# Recognition of a ribonuclease P protein by a nanobody

A surface assembled from helices, strands and loops poses a mixed chemical problem: a partner must cover nonpolar side chains while compensating polar groups for the water they lose. Here that surface belongs to the ribonuclease P protein component of an Actinomycetota bacterium, and the binder is a nanobody. All structures and binding effects described are computed rather than measured.

Target sequence: MAGLKKKDAWVKKDILFKAIYSEGSSVAGREIVLKYLFVGGEGRTKAGFSVAKRIGNAVVRNKIKRRLKNIIRAESHRIKKGYALVFICRTAVASRSFPETSAAVTGLLQRAGLLEDHK

Starting nanobody: QVQLQESGGGLVQAGGSLRLSCAASGNISNLQSTGWYRQAPGKERELVASIFRRGTILYADSVKGRFTISRDNAKNTVYLQMNSLKPEDTAVYYCAALVVTRLGPGGSYTRPDVYWGQGTQVTVSS

The predicted pose of the binder on its target:
């Protein structure tokens, strides 16, 4: 159940971002590069977002971040546990619709093997 | 196969210190990380501190500034120095080794295999 009652599973800055960049793996798409690192434990996978200034002004960047958070919240039930993820936006993301962004994110998660298999 | 031997748990008063040790043996050439996790009754096992192959260290927010992880590569041993202990730190502490498997050139990257120690109880009395 996504929403205000659940604790946000977002990567905060600094040390966790550094770990993902130096120790993690990546898969790339036209809109977004996904970096990911298995940190273990039974805890919920955390996600962070990197939206560089070249992508747009603050309004545009915050809109992109909000879209990504909503997409990840909606997918959270089937994302494998124990990971730390960073979605690094490329300039193409600014020209995508919400459904196109959602498909790009889901495709990256699938290519990285981060989605649970359901029976 | 990786075997982990933990030691150093026990009972200590609040404000006290303990040092945990985790000695690894077996096929340890592909270690991605070694770390400490803890589980209190009725809770999920959570990361406490981890040290990765390239030297990156992660701490849980709740232990930053109080706990220090370190590694002695000559002894294949990881230590957790726990200072300023609080009753909230009471848990079973597990050492874990994450071993990465890669399937040939251009092959897919699998989820790491996780090897656990038997756990050691840490109890902090008020």
């Amino acid at each position: 159940m996504a929403g205000l009652k659940k604790k946000d599973a977002w990567v905060k800055k600094d040390i966790l971002f550094k770990a993902i960049y130096s120790e993690g793996s990546s898969v790339a798409g036209r809109e977004i590069v996904l970096k990911y690192l298995f940190v273990g434990g039974e805890g919920r996978t955390k996600a962070g977002f990197s939206v560089a200034k070249r992508i747009g002004n603050a309004v545009v960047r915050n809109k992109i971040k909000r879209r990504l958070k909503n997409i990840i919240r909606a997918e959270s039930h089937r994302i494998k546990k124990g990971y730390a993820l960073v979605f690094i936006c490329r300039t193409a993301v600014a020209s995508r619709s919400f459904p196109e962004t959602s498909a790009a994110v889901t495709g990256l998660l699938q290519r990285a093997g981060l989605l649970e298999d359901h029976k | 196969q990786v075997q982990l031997q933990e030691s150093g748990g026990g009972l200590v008063q609040a404000g006290g210190s303990l040092r945990l040790s985790c000695a690894a043996s077996g096929n340890i050439s592909n270690l991605q990380s070694t770390g400490w996790y803890r589980q209190a009754p009725g809770k999920e096992r959570e990361l406490v501190a981890s040290i990765f192959r390239r030297g990156t260290i992660l701490y849980a927010d709740s232990v930053k500034g109080r706990f220090t992880i370190s590694r002695d590569n000559a002894k294949n041993t990881v230590y957790l120095q726990m200072n300023s202990l609080k009753p909230e730190d009471t848990a079973v502490y597990y050492c874990a080794a994450l071993v990465v498997t890669r399937l040939g050139p251009g092959g897919s990257y699998t989820r790491p295999d996780v090897y656990w120690g038997q756990g050691t109880q840490v109890t902090v009395s008020s």

Numbering is sequential along each chain and follows no antibody scheme. Each candidate derives from the parent sequence, the best design up to that point.

Candidate 1. Predicted binding after S108→D + P112→T, both in CDR3, improves. Unlike the serine, D108 makes steady contact, hydrogen-bonding through its backbone to target R111. T112 gives up proline's contact with target F38 and only grazes target Y36 and Y83. The binder shifts, gaining bonds from its G55 and R102 to target E23 and S26, respectively. Neither replacement can be credited alone, and both enter the parent sequence.

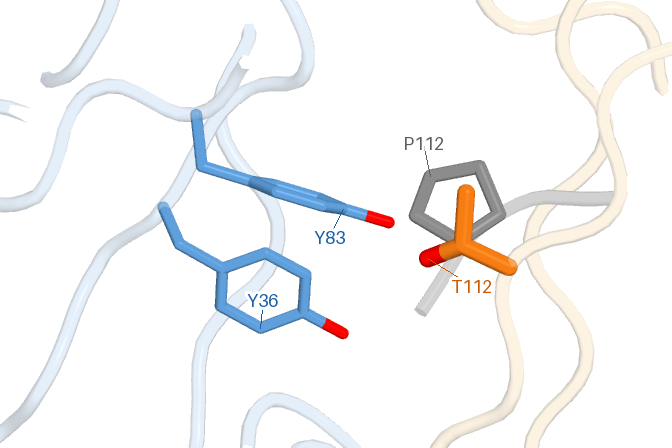
P112→T near target Y36 and Y83, with the old binder laid onto the new pose (old side chain gray, new orange, target blue). These views use one predicted model apiece and draw its polar contacts as dashes; the text goes by what most predictions agree on, which may be fewer bonds.

Candidate 2. By the model's reckoning, the T112→Y variant is a weaker binder than the parent sequence. The ring lies against target Y36, F38 and Y83, but the pose moves, and binder R102, D108 and T110 each lose a hydrogen bond. The added bulk apparently costs more than its packing returns, so threonine stays.

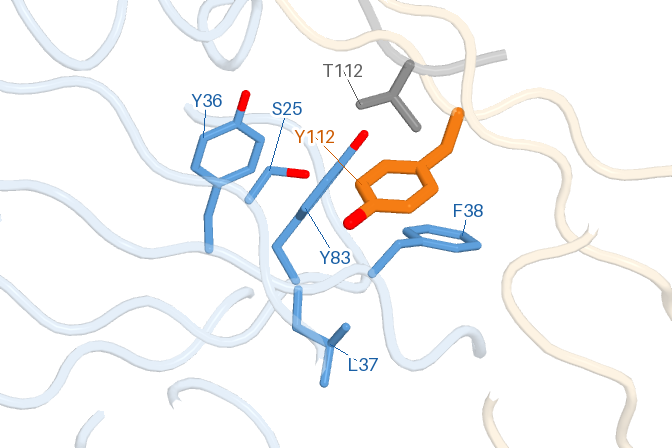
T112→Y beside target Y36, F38 and Y83.

Candidate 3. Once L98→D is introduced in CDR3, the nanobody is predicted to bind more tightly. Leucine and aspartate both rest against target F38, so the contacts do not explain the gain, and a carboxylate is no obvious partner for a phenyl ring. D98 is carried forward.

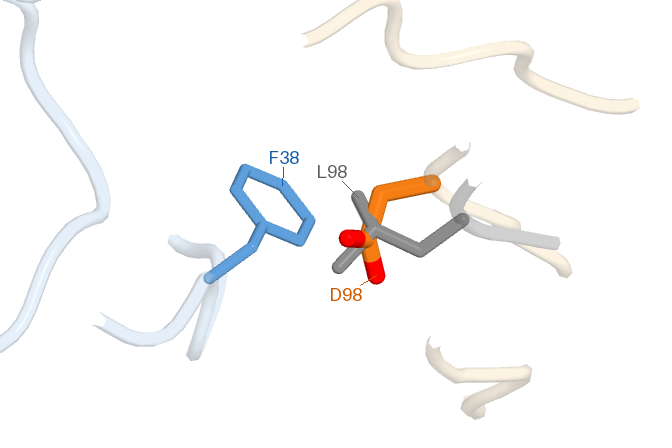
L98→D beside target F38.

Candidate 4. Modelled binding after S33→W + V114→Y deteriorates sharply. In CDR1, a serine that only brushed target F38 becomes an indole covering target F38, V39 and G40, while Y114 in CDR3 keeps valine's contact with that phenylalanine. The binder shifts, and its framework Y37 leaves target V39 and G40 for G41. Crowding by the larger rings is plausible, and neither is kept.

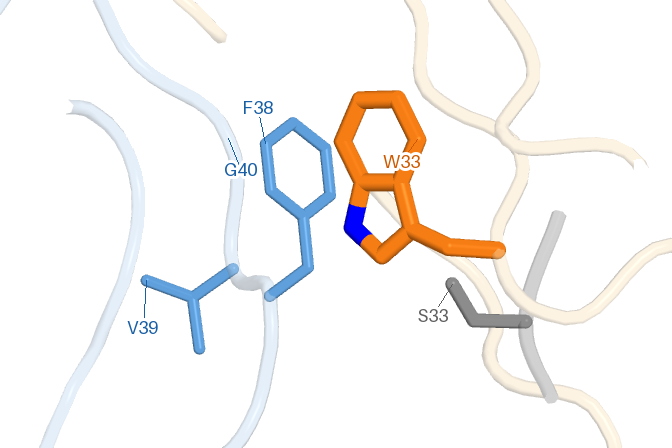
S33→W beside target F38, V39 and G40.

Candidate 5. The model rates the R54→H + Y109→H variant about as good a binder as the parent sequence. H54 in CDR2 keeps arginine's contacts with target E23 and adds a hydrogen bond, while H109 lies against target R111 as tyrosine did. Binder T112 also gains bonds to target K80 and Y83. These additions may merely replace bonds to water, and the parent sequence stands.

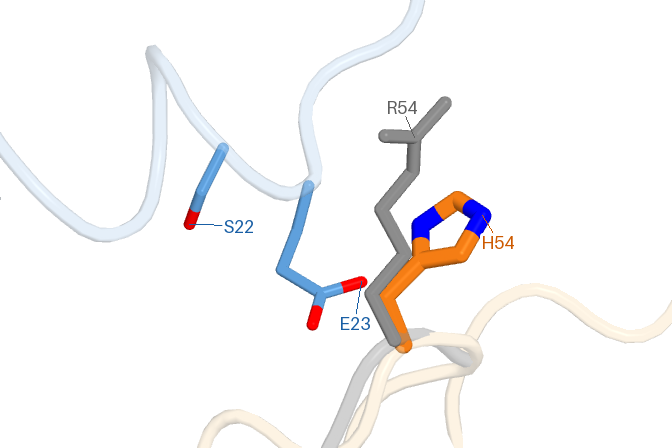
R54→H beside target S22 and E23.

Candidate 6. With F52→K + T110→V, the nanobody is expected to become a much weaker binder. K52 still meets target E23 and L37 and adds a bond to the backbone of target F38, but nearby binder T56 and L58 lose contact with target A19. V110 preserves backbone pairing with target R111 and G113 but loses threonine's bonds to target Y36 and A112. Either the missing ring or the missing hydroxyl could be responsible, and the pair is dropped.

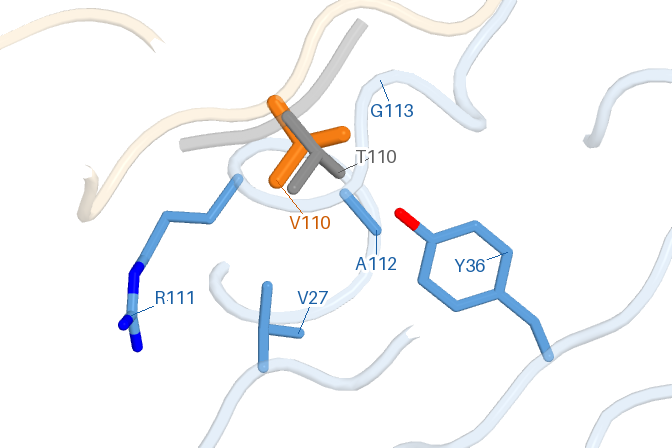
T110→V among target Y36, R111, A112 and G113.

Candidate 7. Computed binding after D98→R + Y109→L deteriorates greatly. R98 stays against target F38 and reaches target S25 with a hydrogen bond, and L109 still contacts target R111. However, binder R53 and R102 lose their bonds to target E23 and S26. A longer, oppositely charged residue at 98 may disturb the fit, though its effect is not isolated. Neither replacement is retained.

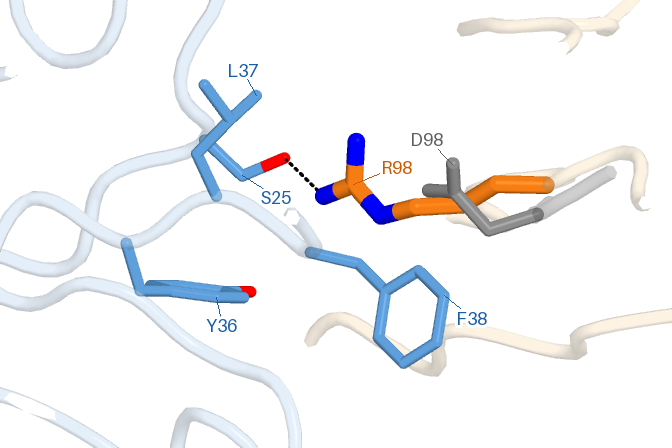
D98→R near target S25 and F38.

Candidate 8. By the model's reckoning, the L103→Y + T112→P variant is a stronger binder than the parent sequence. Binder position 103 makes no steady contact in either form. Where threonine touched only target Y83, the restored proline fits against target Y36, Y83 and G113, and its backbone bonds to target K80. Its compact ring probably combines packing with loop rigidity, although Y103 could contribute indirectly. Both join the parent sequence.

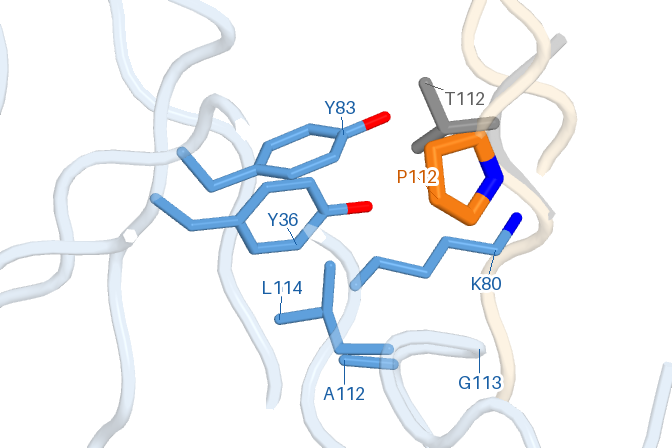
T112→P among target Y36, K80, Y83 and G113.

Candidate 9. Once S33→T + D98→T is introduced, predicted binding becomes far weaker. T33 loses serine's marginal contact with target F38, while T98 remains against that ring. Elsewhere, binder R102, D108 and T110 lose bonds to target S26, R111 and Y36, respectively. One or both branched side chains may alter how CDR3 sits, and the pair is discarded.

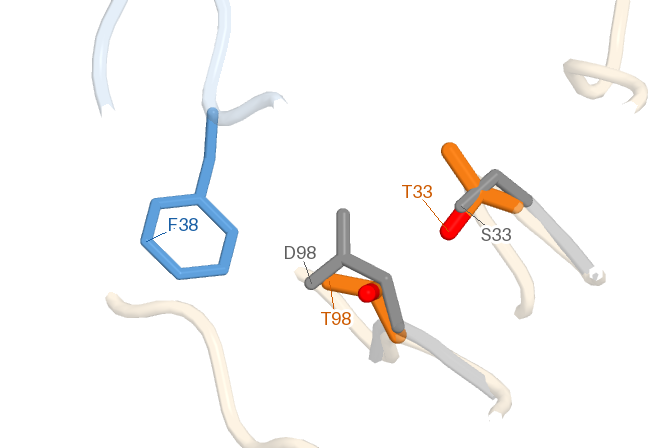
S33→T + D98→T near target F38, with the old binder laid onto the new pose.

Candidate 10. Modelled binding after S33→G + P112→Y falls steeply. G33 no longer brushes the target. Y112 spreads over target S25, Y36, F38 and Y83 and forms new hydrogen bonds, but forfeits proline's contacts with target K80 and G113. Binder Y37 and W116 also lose target F38. Tyrosine again seems too bulky here, although glycine may share the cost. The parent sequence is unchanged.

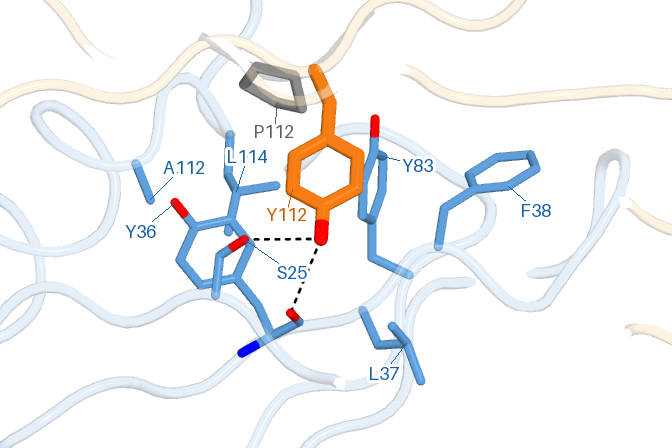
P112→Y among target S25, Y36, F38 and Y83.

Candidate 11. The model makes the D108→T + T110→P variant a far weaker binder than the parent sequence. T108 loses the backbone bond to target R111. P110 still touches target A112 but lacks all of threonine's bonds to target Y36, R111, A112 and G113. Proline has neither an amide hydrogen nor a hydroxyl, a likely handicap at this position. Both replacements are set aside.

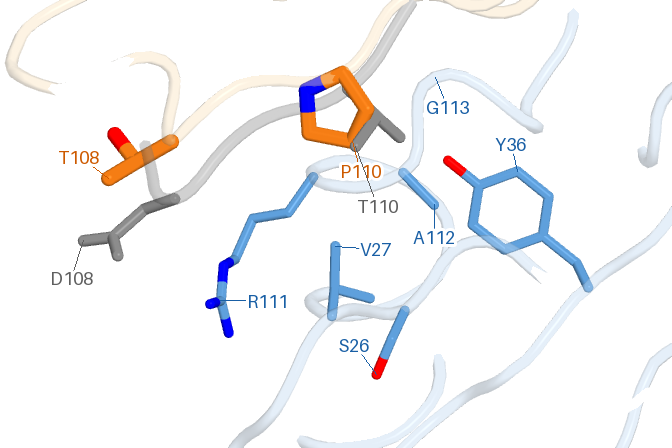
D108→T + T110→P near target Y36, R111, A112 and G113.

Candidate 12. With G55→L + R102→G in place, the nanobody is predicted to bind much more weakly. L55 keeps glycine's backbone bond to target E23, whereas G102 loses arginine's bond to the backbone of target S26. The contacts point toward the missing arginine, though leucine could also strain CDR2. Neither is adopted.

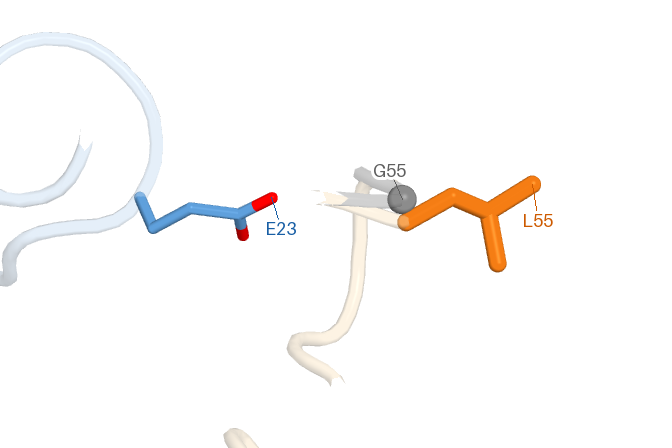
G55→L beside target E23.

Candidate 13. Predicted binding after F52→D + R53→W deteriorates severely. In the parent sequence, F52 lies against target E23 and L37, and the backbone of R53 bonds to that glutamate. The candidate cannot be placed reliably on the target, so repulsion between carboxylates is only a conjecture. The pair is dropped.

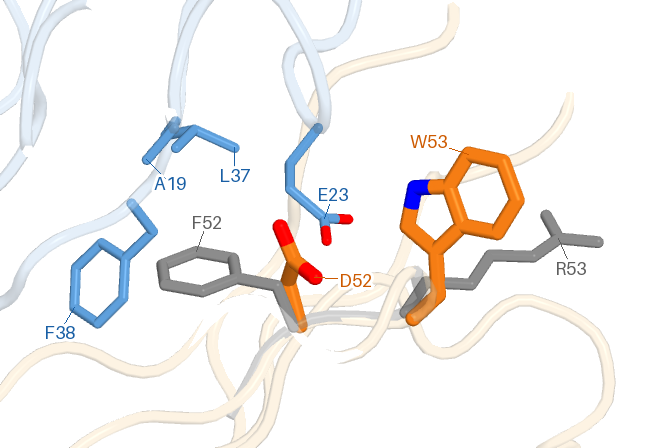
F52→D + R53→W near target E23 and L37, with the variant laid onto the earlier design's pose.

Candidate 14. By the model's reckoning, the R54→M + G55→R variant binds about as well as the parent sequence, which is retained. Both positions keep their backbone bonds to target E23, and methionine lies against it as arginine did. Recognition through the main chain would explain this tolerance. Because position 55 accepts a large residue here, the loss of R102 becomes the likelier cause in candidate 12.

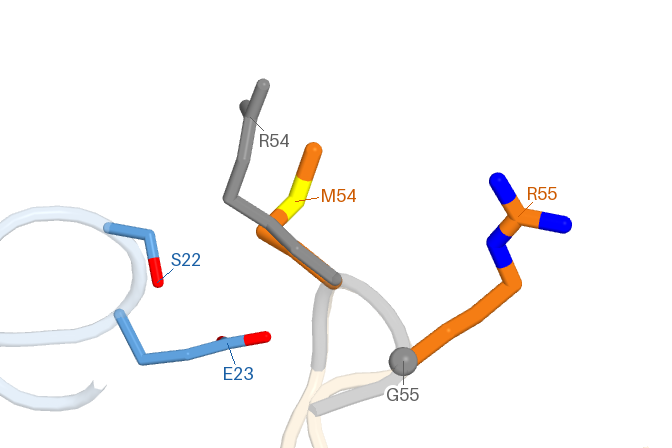
R54→M + G55→R beside target S22 and E23.

Candidate 15. Once P112→M is introduced, the nanobody is expected to become a weaker binder. Methionine keeps contact with target Y36 and Y83 and reaches F38, but loses target K80 and G113. Binder T110 also releases target A112 and G113. This single replacement suggests that proline helps hold the neighboring backbone in register, and proline stays.

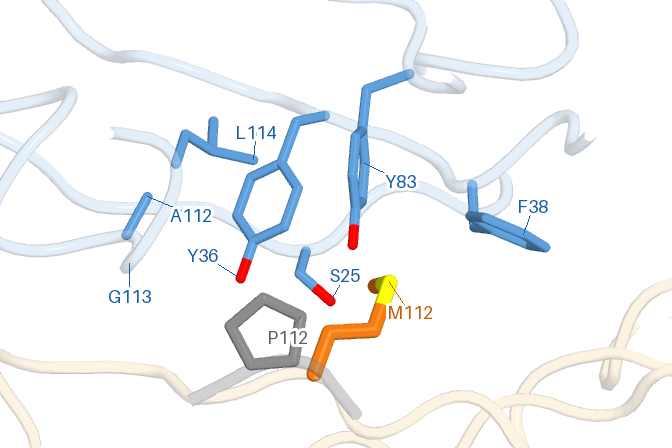
P112→M among target Y36, F38, Y83 and G113.

Candidate 16. Computed binding after L58→Y + P112→E deteriorates greatly. In the parent sequence, L58 touches target A19 and P112 sits against target Y36 and Y83. No dependable pose emerges for the candidate, so contacts cannot apportion the loss between added bulk in CDR2 and a charge in place of proline. Neither replacement is kept.

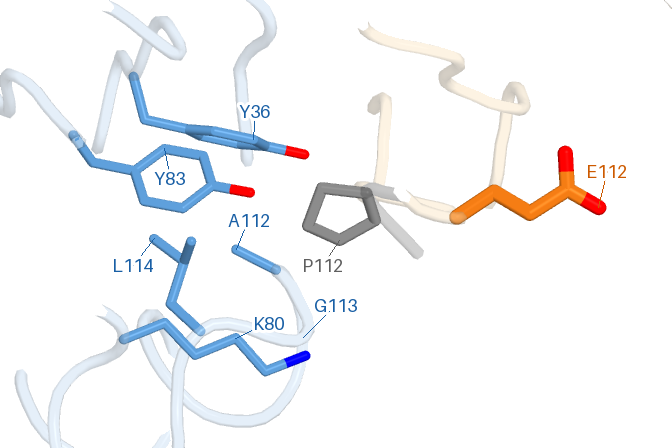
P112→E near target Y36, K80 and Y83.

Candidate 17. The model finds the R53→G + G55→N variant comparable in binding to the parent sequence. G53 preserves the backbone bond to target E23 without any side chain, while N55 loses glycine's bond and only skirts that residue. The remaining CDR2 bonds appear sufficient, and the parent sequence stands.

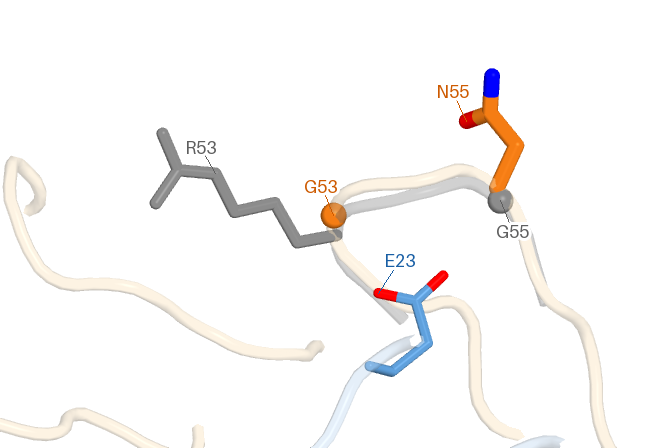
R53→G + G55→N beside target E23.

The best design is candidate 8, predicted to bind far better than the starting nanobody and with a confidently modelled interface. It carries L98→D + L103→Y + S108→D, position 112 having returned to proline.

Final sequence: QVQLQESGGGLVQAGGSLRLSCAASGNISNLQSTGWYRQAPGKERELVASIFRRGTILYADSVKGRFTISRDNAKNTVYLQMNSLKPEDTAVYYCAADVVTRYGPGGDYTRPDVYWGQGTQVTVSS

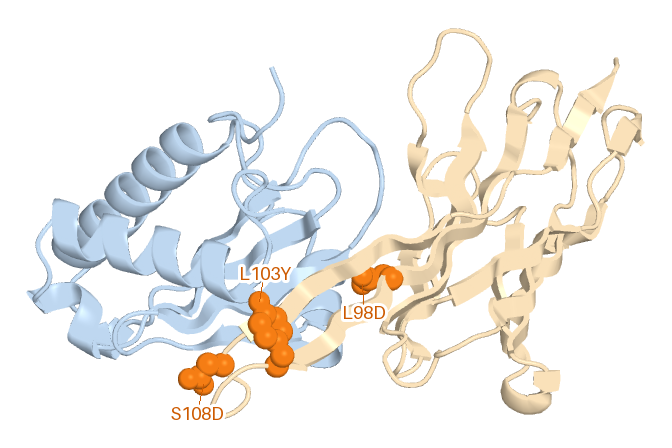
The final complex, with the target pale blue, the binder pale orange and side chains that differ from the start as orange spheres.

The predictions favor a binder that pairs backbone hydrogen bonds with compact packing. In CDR2, positions 53 to 56 surround target E23, and 53 to 55 accept varied side chains. Beside them, the ring of F52 covers target L37, and L58 meets target A19. In CDR3, the favored arrangement has a long donor, R102, reaching target S26, with D108 and Y109 against target R111. Binder T110 offers both a hydroxyl and a free backbone amide to target Y36 and R111 through G113, while a small, rigid P112 fits against target Y36 and Y83.

Around target F38, the predictions favor binder Y37, V114 and W116, serine at 33 and, for reasons the contacts leave open, aspartate at 98. They disfavor large side chains at 112 and, on the evidence of paired replacements only, charge at 52, added rings at 33 and 114, and removal of R102 or T110. Extra contacts tend to bring no predicted benefit when they displace the hydrogen bonds of CDR3.